# Designing a minibinder for an Acinetobacter META domain-containing protein

The target is a META domain-containing protein from Acinetobacter.

Target sequence: MAACQSTPQPNNHKGQVKPTHRVQTPVVKKKVSPDGVQDIDWQITQINGHKAKFFNQWPTLSLNSTVKTVTGHTGCNRVFGRYTFDFSQKKLDMEVNAGHSSCDGALAQEAELVDSLQRIKRFQLVGNTLYLLDQSGQRLIQAEKK

Starting binder sequence: MSKEELLEELLKLLSKKDKKSFYEFRKRLKKNKKDFIEVLGEKEFKKFEKEYKSGRMSPRAAMIYLIRKLRAK

Predicted complex (target, then binder):
């Protein structure tokens, strides 16, 4: 996370700061998948039946259908990996890792989330709520559309 | 116990998914504390231990955390 700030400095005539020059990559238009699952920023609200907790941020998950990568956050560390997705069969499978920073109080949630993500085999979408399920159909993760 | 032996035991216990295996995990954690410290380092193990003993971390979550950290070593 550390070194990259993508924020442009607004030029309010403050005459102060050399722009850090990260603003001028062309903006890629956000892809919108018709399936209602991919390319959506999900806030994780439950992990294994327990309410998600805020630490440095809320835990999140997003599936990038262009490059087939999963990204997210445990509340402490970033989550990253790859996934496979089959909308017609309601299948989702992913292989993820997370960073290794230690955040006081967040270890349990991170452990449960990383384990749950690796056990997902299916999904259900009900309105704006996404349920991610293991092979037996047990709900591992519940997420709301941000 | 070596890193590999600790990993084998944790994976075996995790696969059982019953109250007996969770009880055995707690006993093993206590018995092999020195081994976990040697592999993970005292600072990292003590942070884990604090959160586990506080009741915020289930035995399942604890085993998963330790497996991940052992594999990273």
């Amino acid at each position: 996370m550390a070194a990259c700030q993508s924020t442009p400095q607004p030029n309010n005539h403050k005459g102060q700061v050399k722009p850090t020059h990260r603003v001028q990559t062309p903006v890629v238009k956000k892809k919108v998948s018709p399936d209602g699952v991919q390319d959506i920023d999900w806030q994780i609200t439950q992990i294994n039946g327990h309410k998600a907790k805020f630490f440095n941020q809320w835990p999140t998950l997003s599936l990038n259908s262009t490059v087939k990568t999963v990204t997210g956050h445990t509340g402490c560390n970033r989550v990253f990996g790859r996934y496979t997705f089959d909308f017609s069969q309601k299948k989702l499978d992913m292989e993820v890792n997370a960073g290794h920073s230690s955040c006081d109080g967040a270890l349990a949630q991170e452990a449960e989330l990383v384990d749950s993500l690796q056990r997902i085999k299916r999904f259900q979408l009900v309105g704006n709520t996404l349920y991610l399920l293991d092979q037996s159909g047990q709900r591992l993760i519940q997420a709301e559309k941000k | 116990m070596s890193k590999e032996e600790l990993l084998e035991e944790l994976l075996k216990l995790l696969s059982k998914k019953d109250k007996k295996s969770f009880y055995e995990f707690r006993k093993r954690l206590k018995k092999n504390k020195k081994d976990f410290i040697e592999v993970l380092g005292e600072k990292e193990f003590k942070k884990f231990e604090k959160e586990y003993k506080s009741g915020r971390m289930s035995p399942r979550a604890a085993m998963i955390y330790l497996i991940r950290k052992l594999r990273a070593k």

All structures here are predictions, and every statement about binding is computed from their interfaces rather than measured.

## Helices 3 and 4 and the target's loop-to-helix junction

The first variant, R68→L in binder helix 4, is predicted to diminish binding. Arginine forms a salt bridge with target E110 and packs against target V114. Leucine cannot make that charge pair, but the variant has no reliable modelled placement, so the cause is uncertain. The starting design remains the parent.

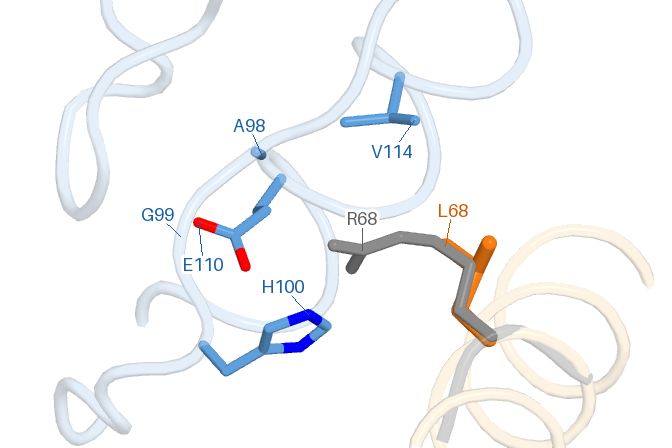
R68→L overlaid on the parent's pose near target H100, E110 and V114, with the old side chain gray, the new one orange and target residues blue. Each close-up shows one of several predicted models, with close polar atoms joined by dashes; the text follows the consensus of the predictions, so the two can differ.

With Y65→W, also in helix 4, predicted binding is essentially unchanged. Tyrosine rests on target L107, and tryptophan keeps that contact while reaching A111. There seems to be room for a larger ring but no reward for it, so the parent keeps tyrosine.

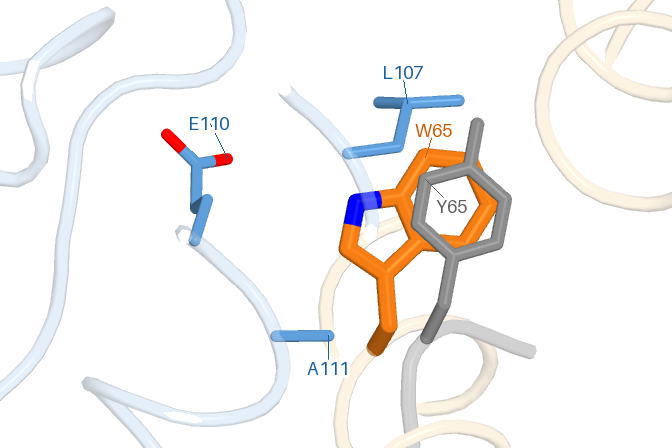
Y65→W beside target L107, E110 and A111.

E51→K in helix 3 gives a poorer predicted binder and is dropped. Glutamate hydrogen-bonds to the backbone of target G105, L107 and A108, where a loop runs into a helix. A carboxylate suits the exposed backbone NH groups typical of a helix start, whereas lysine cannot accept their hydrogen bonds. That may explain why no dependable pose emerges.

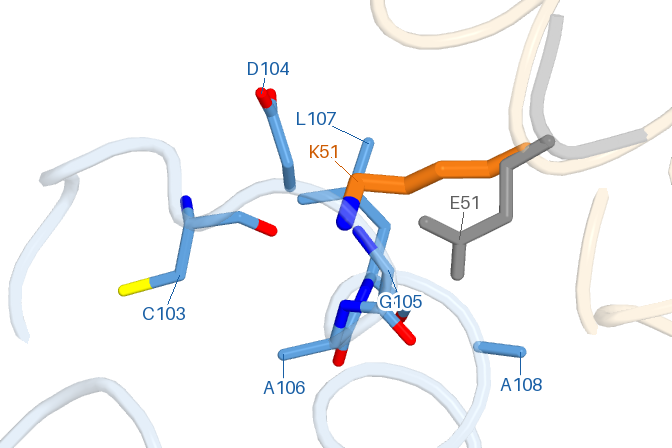
E51→K overlaid on the parent's pose beside target G105, L107 and A108.

K47→L, one turn earlier in helix 3, is predicted to boost binding greatly. Lysine only grazes target S102, D104 and L107, while leucine packs against D104. Binder K50 also gains a salt bridge with D104, and binder Y65 a hydrogen bond to target S102. A compact nonpolar side chain probably seats this loop better, leaving the charge pairing to a neighbor. This variant becomes the parent.

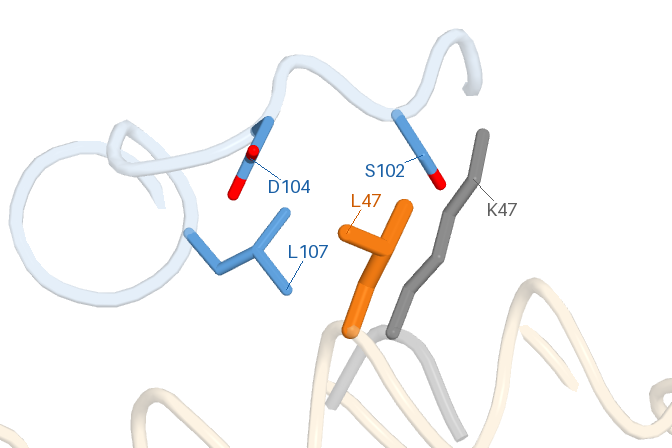
K47→L beside target S102, D104 and L107.

Together, M57→R and R68→S sharply reduce predicted binding. In the parent, M57, in the loop before helix 4, covers target L107 and A108. R68 pairs with target E110 and hydrogen-bonds to N97 and the backbone of A98 and G99. The variant puts a charge by a nonpolar patch and shortens a far-reaching side chain. Its placement is uncertain, neither change can be blamed alone, and both are discarded.

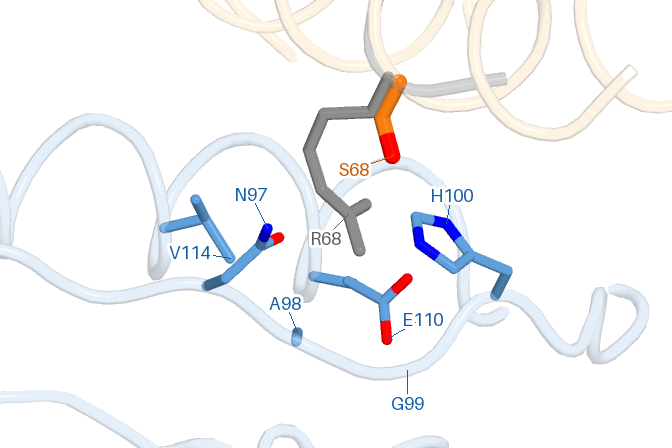
R68→S overlaid on the parent's pose near target N97, A98, G99 and E110.

The E51→D variant is predicted to bind far more weakly. Aspartate keeps the hydrogen bonds to the backbone of target L107 and A108, but no longer packs on A108, and binder Y65 loses its bond to target S102. The shorter side chain may have to pull the binder out of position to reach the same backbone. Length appears to matter as well as charge, and E51 stays.

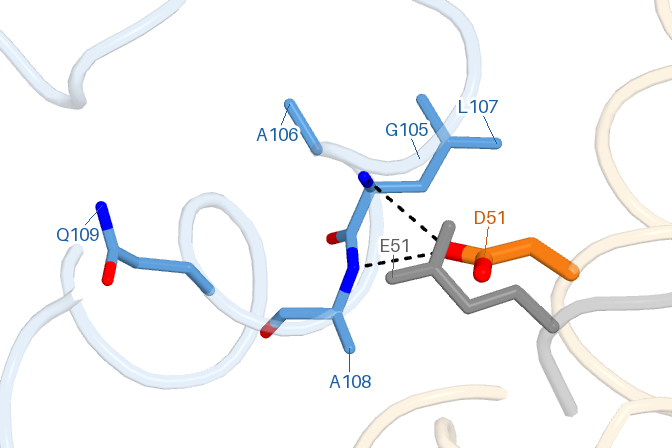
E51→D beside target G105, L107 and A108.

Combining L13→N with M57→Y yields a poorer predicted binder. Position 13, in helix 1, has no lasting target contact with either residue. Y57 touches target A108 but gives up methionine's contact with L107, and the bond from binder Y65 to target S102 disappears. A rigid ring may fit less well, or asparagine may unsettle the binder's fold; the pair cannot separate these possibilities. Neither is kept.

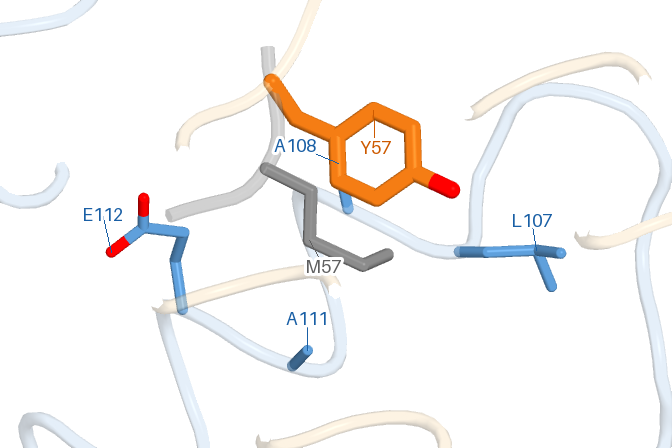
M57→Y near target L107, A108, A111 and E112.

## Helix 4 and the face of the target helix

Predicted binding is reduced by K69→F. Lysine hydrogen-bonds to the backbone of target H100, while phenylalanine packs on L107 instead. Binder L47 and K50 lose their contacts with target D104, and Y65 its bond to S102. The new nonpolar contact seems to come at the expense of the hold on the loop, so lysine is retained.

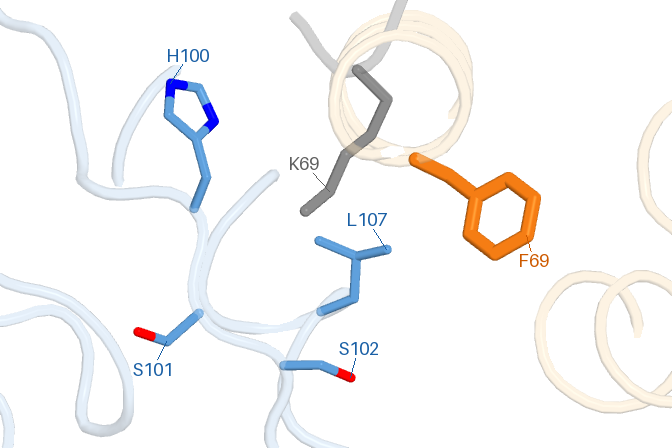
K69→F near target H100, S102 and L107.

A61→S is predicted to boost binding. Alanine packs against target A111 and E112; serine stays against E112 and adds a hydrogen bond to it. Binder R60 gains a salt bridge with E112 and R68 packs on target E110, although Y65 loses its bond to S102. A small hydroxyl plausibly satisfies the acidic neighbor without crowding it. This variant is the new parent.

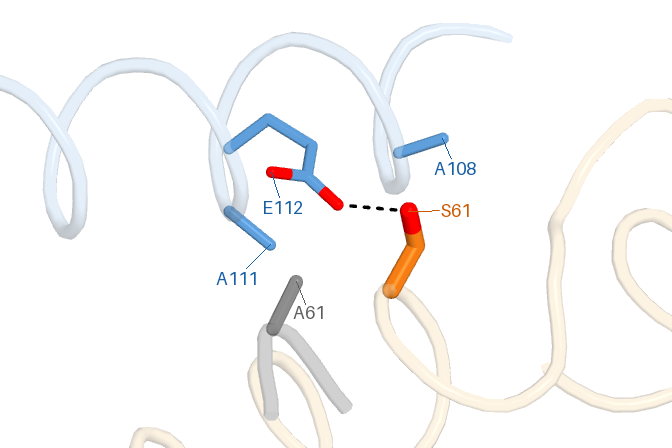
A61→S beside target A108, A111 and E112.

On this parent, R68→L is predicted to bind more weakly. Arginine bonds to the backbone of target A98 and G99, packs on H100, E110 and V114, and pairs with the charge of E110. Leucine touches only A111 and V114, while binder K69 takes over the salt bridge. Nonpolar packing alone apparently does not repay the lost hydrogen bonds, and the change is set aside.

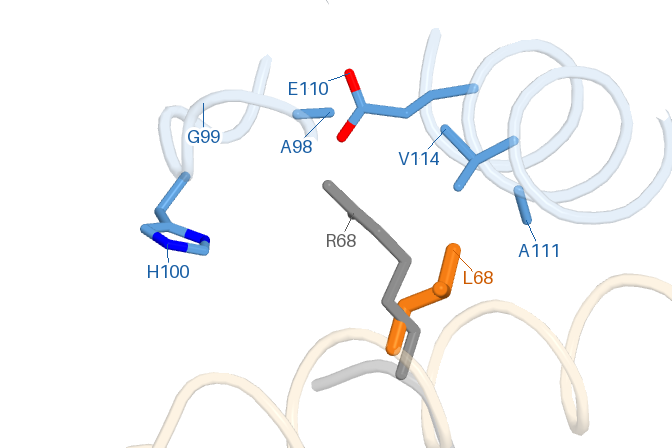
R68→L near target A98, G99, E110, A111 and V114.

## The flanks of the interface

E44→G in helix 3 makes a much poorer predicted binder. Glutamate merely brushes target S102, glycine makes no steady contact, and binder R68 stops packing on target E110. These small differences do not explain so large a loss. Glycine may destabilize the helix that carries L47 and E51. The parent keeps E44.

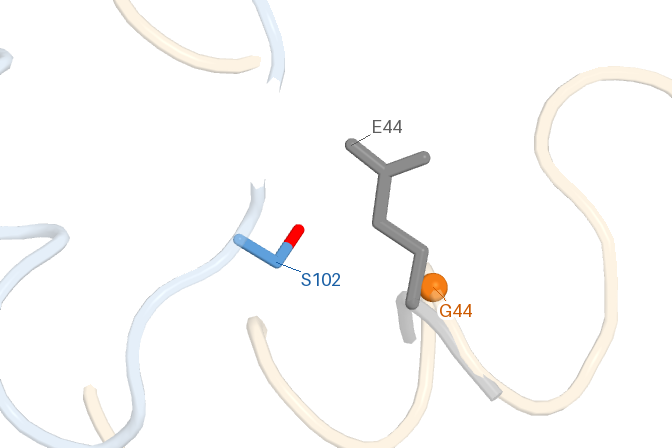
E44→G near target S102.

I64→T in helix 4 is predicted to diminish binding severely. Isoleucine packs on target A111 and D115, and threonine replaces this with a hydrogen bond to D115. Binder M57 gains contact with target A111 and S58 bonds to E112, but L47 leaves S102, R60 loses its bridge to E112, and R68 its packing on E110. The new polar bonds seem a poor trade for isoleucine's nonpolar bulk, so I64 stays.

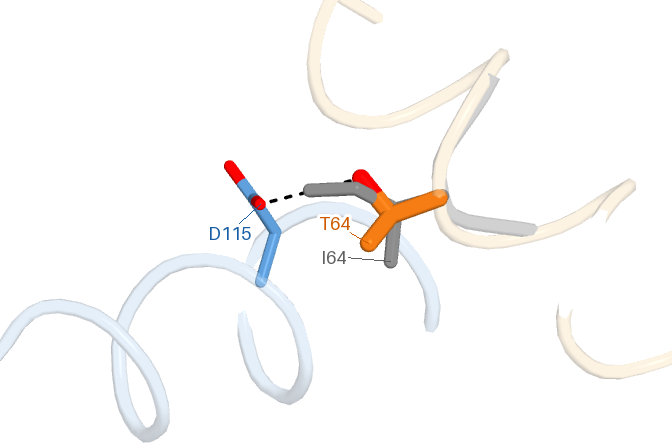
I64→T beside target D115, with the old binder overlaid on the new pose.

With F48→Y and R68→K together, predicted binding is greatly reduced. F48, in helix 3, only skims target L107, and tyrosine adds a hydroxyl there. Lysine preserves the charge at 68 but lacks the broad guanidinium group with which arginine can bond to the backbone of target A98 and G99. No trustworthy pose is found, and either change could be responsible. Both are dropped.

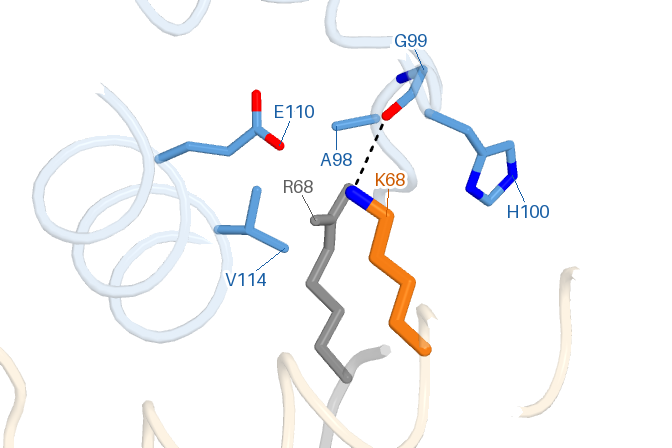
R68→K near target A98, G99, H100, E110 and V114.

The L47→M variant is a poorer predicted binder. Methionine keeps leucine's contacts with target S102 and D104 and extends to L107. Across the interface, however, binder R60 loses its bridge to target E112, and R68 its packing on E110 and V114. The longer side chain may shift how helix 4 sits, and leucine is retained.

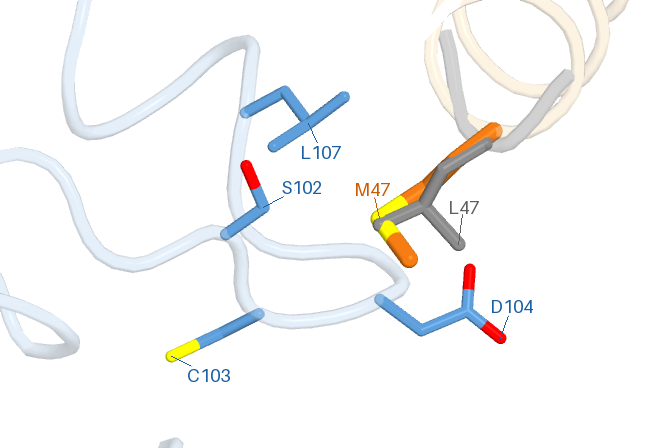
L47→M beside target S102, D104 and L107.

R60→D in helix 4 leaves predicted binding about the same. Arginine forms salt bridges with target E112 and D115 but also lies near the like-charged R119. Aspartate has no persistent target contact, while binder Y65 gains packing on target A111. Attraction and repulsion may roughly cancel here, or these bridges may simply be worth little. The parent is unchanged.

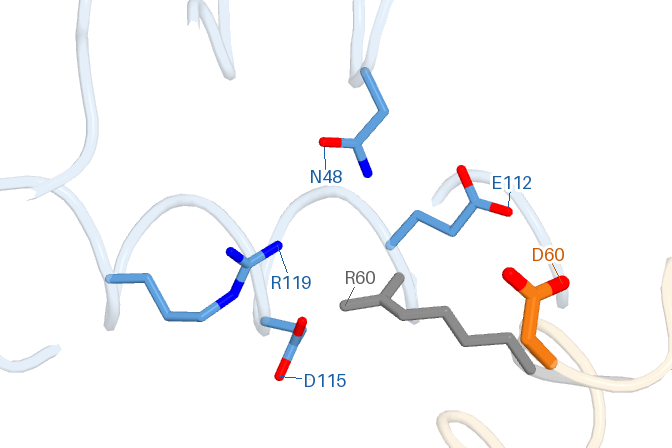
R60→D near target E112, D115 and R119.

The pair K30→G and R68→Q is predicted to bind more tightly. Position 30, in helix 2, stays clear of the target before and after. Glutamine gives up arginine's contacts with target A98, G99, H100 and E110, instead packing on A111 and V114 and hydrogen-bonding to the A111 backbone. Binder K69 loses its bond to target H100. Glutamine may succeed by adding a hydrogen bond to the packing that leucine also offered, but its effect is not isolated from that of G30. Both changes enter the parent.

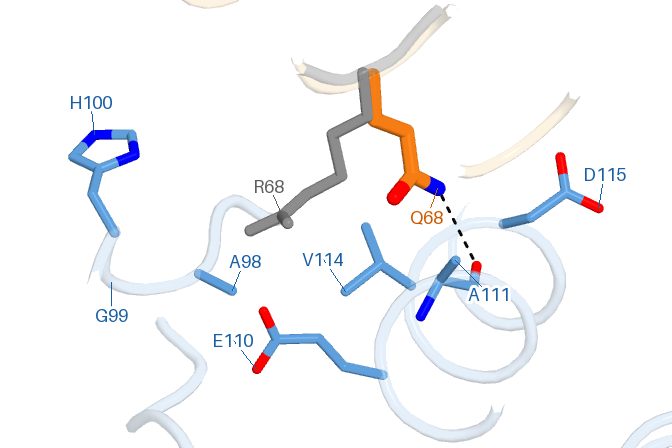
R68→Q near target H100, E110, A111 and V114.

Predicted binding is effectively unchanged by K73→R. Neither side chain at the binder's C-terminus makes steady contact with the target, so exchanging one positive charge for another presumably matters little. Lysine stays.

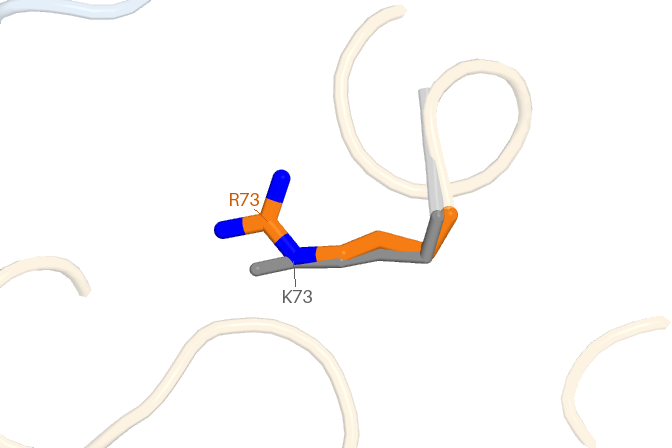
K73→R, with no target residue close enough to be drawn.

## The interface as a whole

The best design carries K30→G, K47→L, A61→S and R68→Q. It is predicted to bind far more tightly than the starting design, with a confidently modelled interface.

Final binder sequence: MSKEELLEELLKLLSKKDKKSFYEFRKRLGKNKKDFIEVLGEKEFKLFEKEYKSGRMSPRSAMIYLIQKLRAK

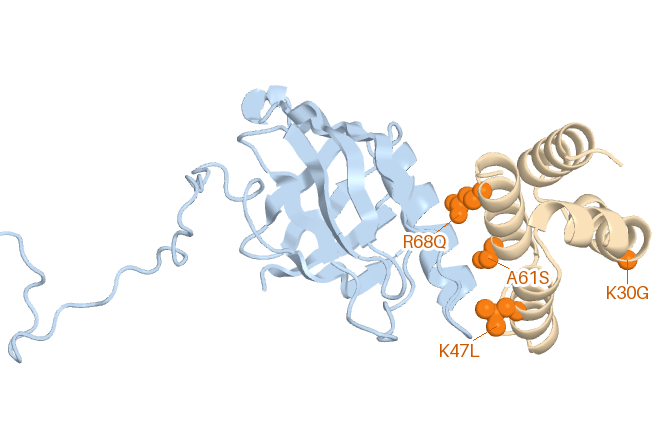
The final complex, with the target pale blue, the binder pale orange and side chains that differ from the start shown as orange spheres.

Against the target loop, the predictions favor leucine at binder position 47, packing on S102 and D104, with K50 nearby to pair with D104. They favor glutamate at 51 to meet the backbone from target G105 to A108; neither a shorter acid nor a positive charge substitutes. Binder M57 and an aromatic ring at 65 cover target L107.

Along the target helix, the predictions favor a small hydroxyl at binder position 61 for E112 and nonpolar bulk at 64 against A111 and D115. Position 68 appears to suit a side chain that both packs and hydrogen-bonds, either arginine or the glutamine seen only alongside G30. The charge at 60 matters little.

The changes to avoid are glycine at 44, methionine or lysine at 47, threonine at 64, leucine at 68 and phenylalanine at 69. Several of these make a new local contact while losing others elsewhere, so the predictions favor side chains that let the binder hold the target's loop and helix together.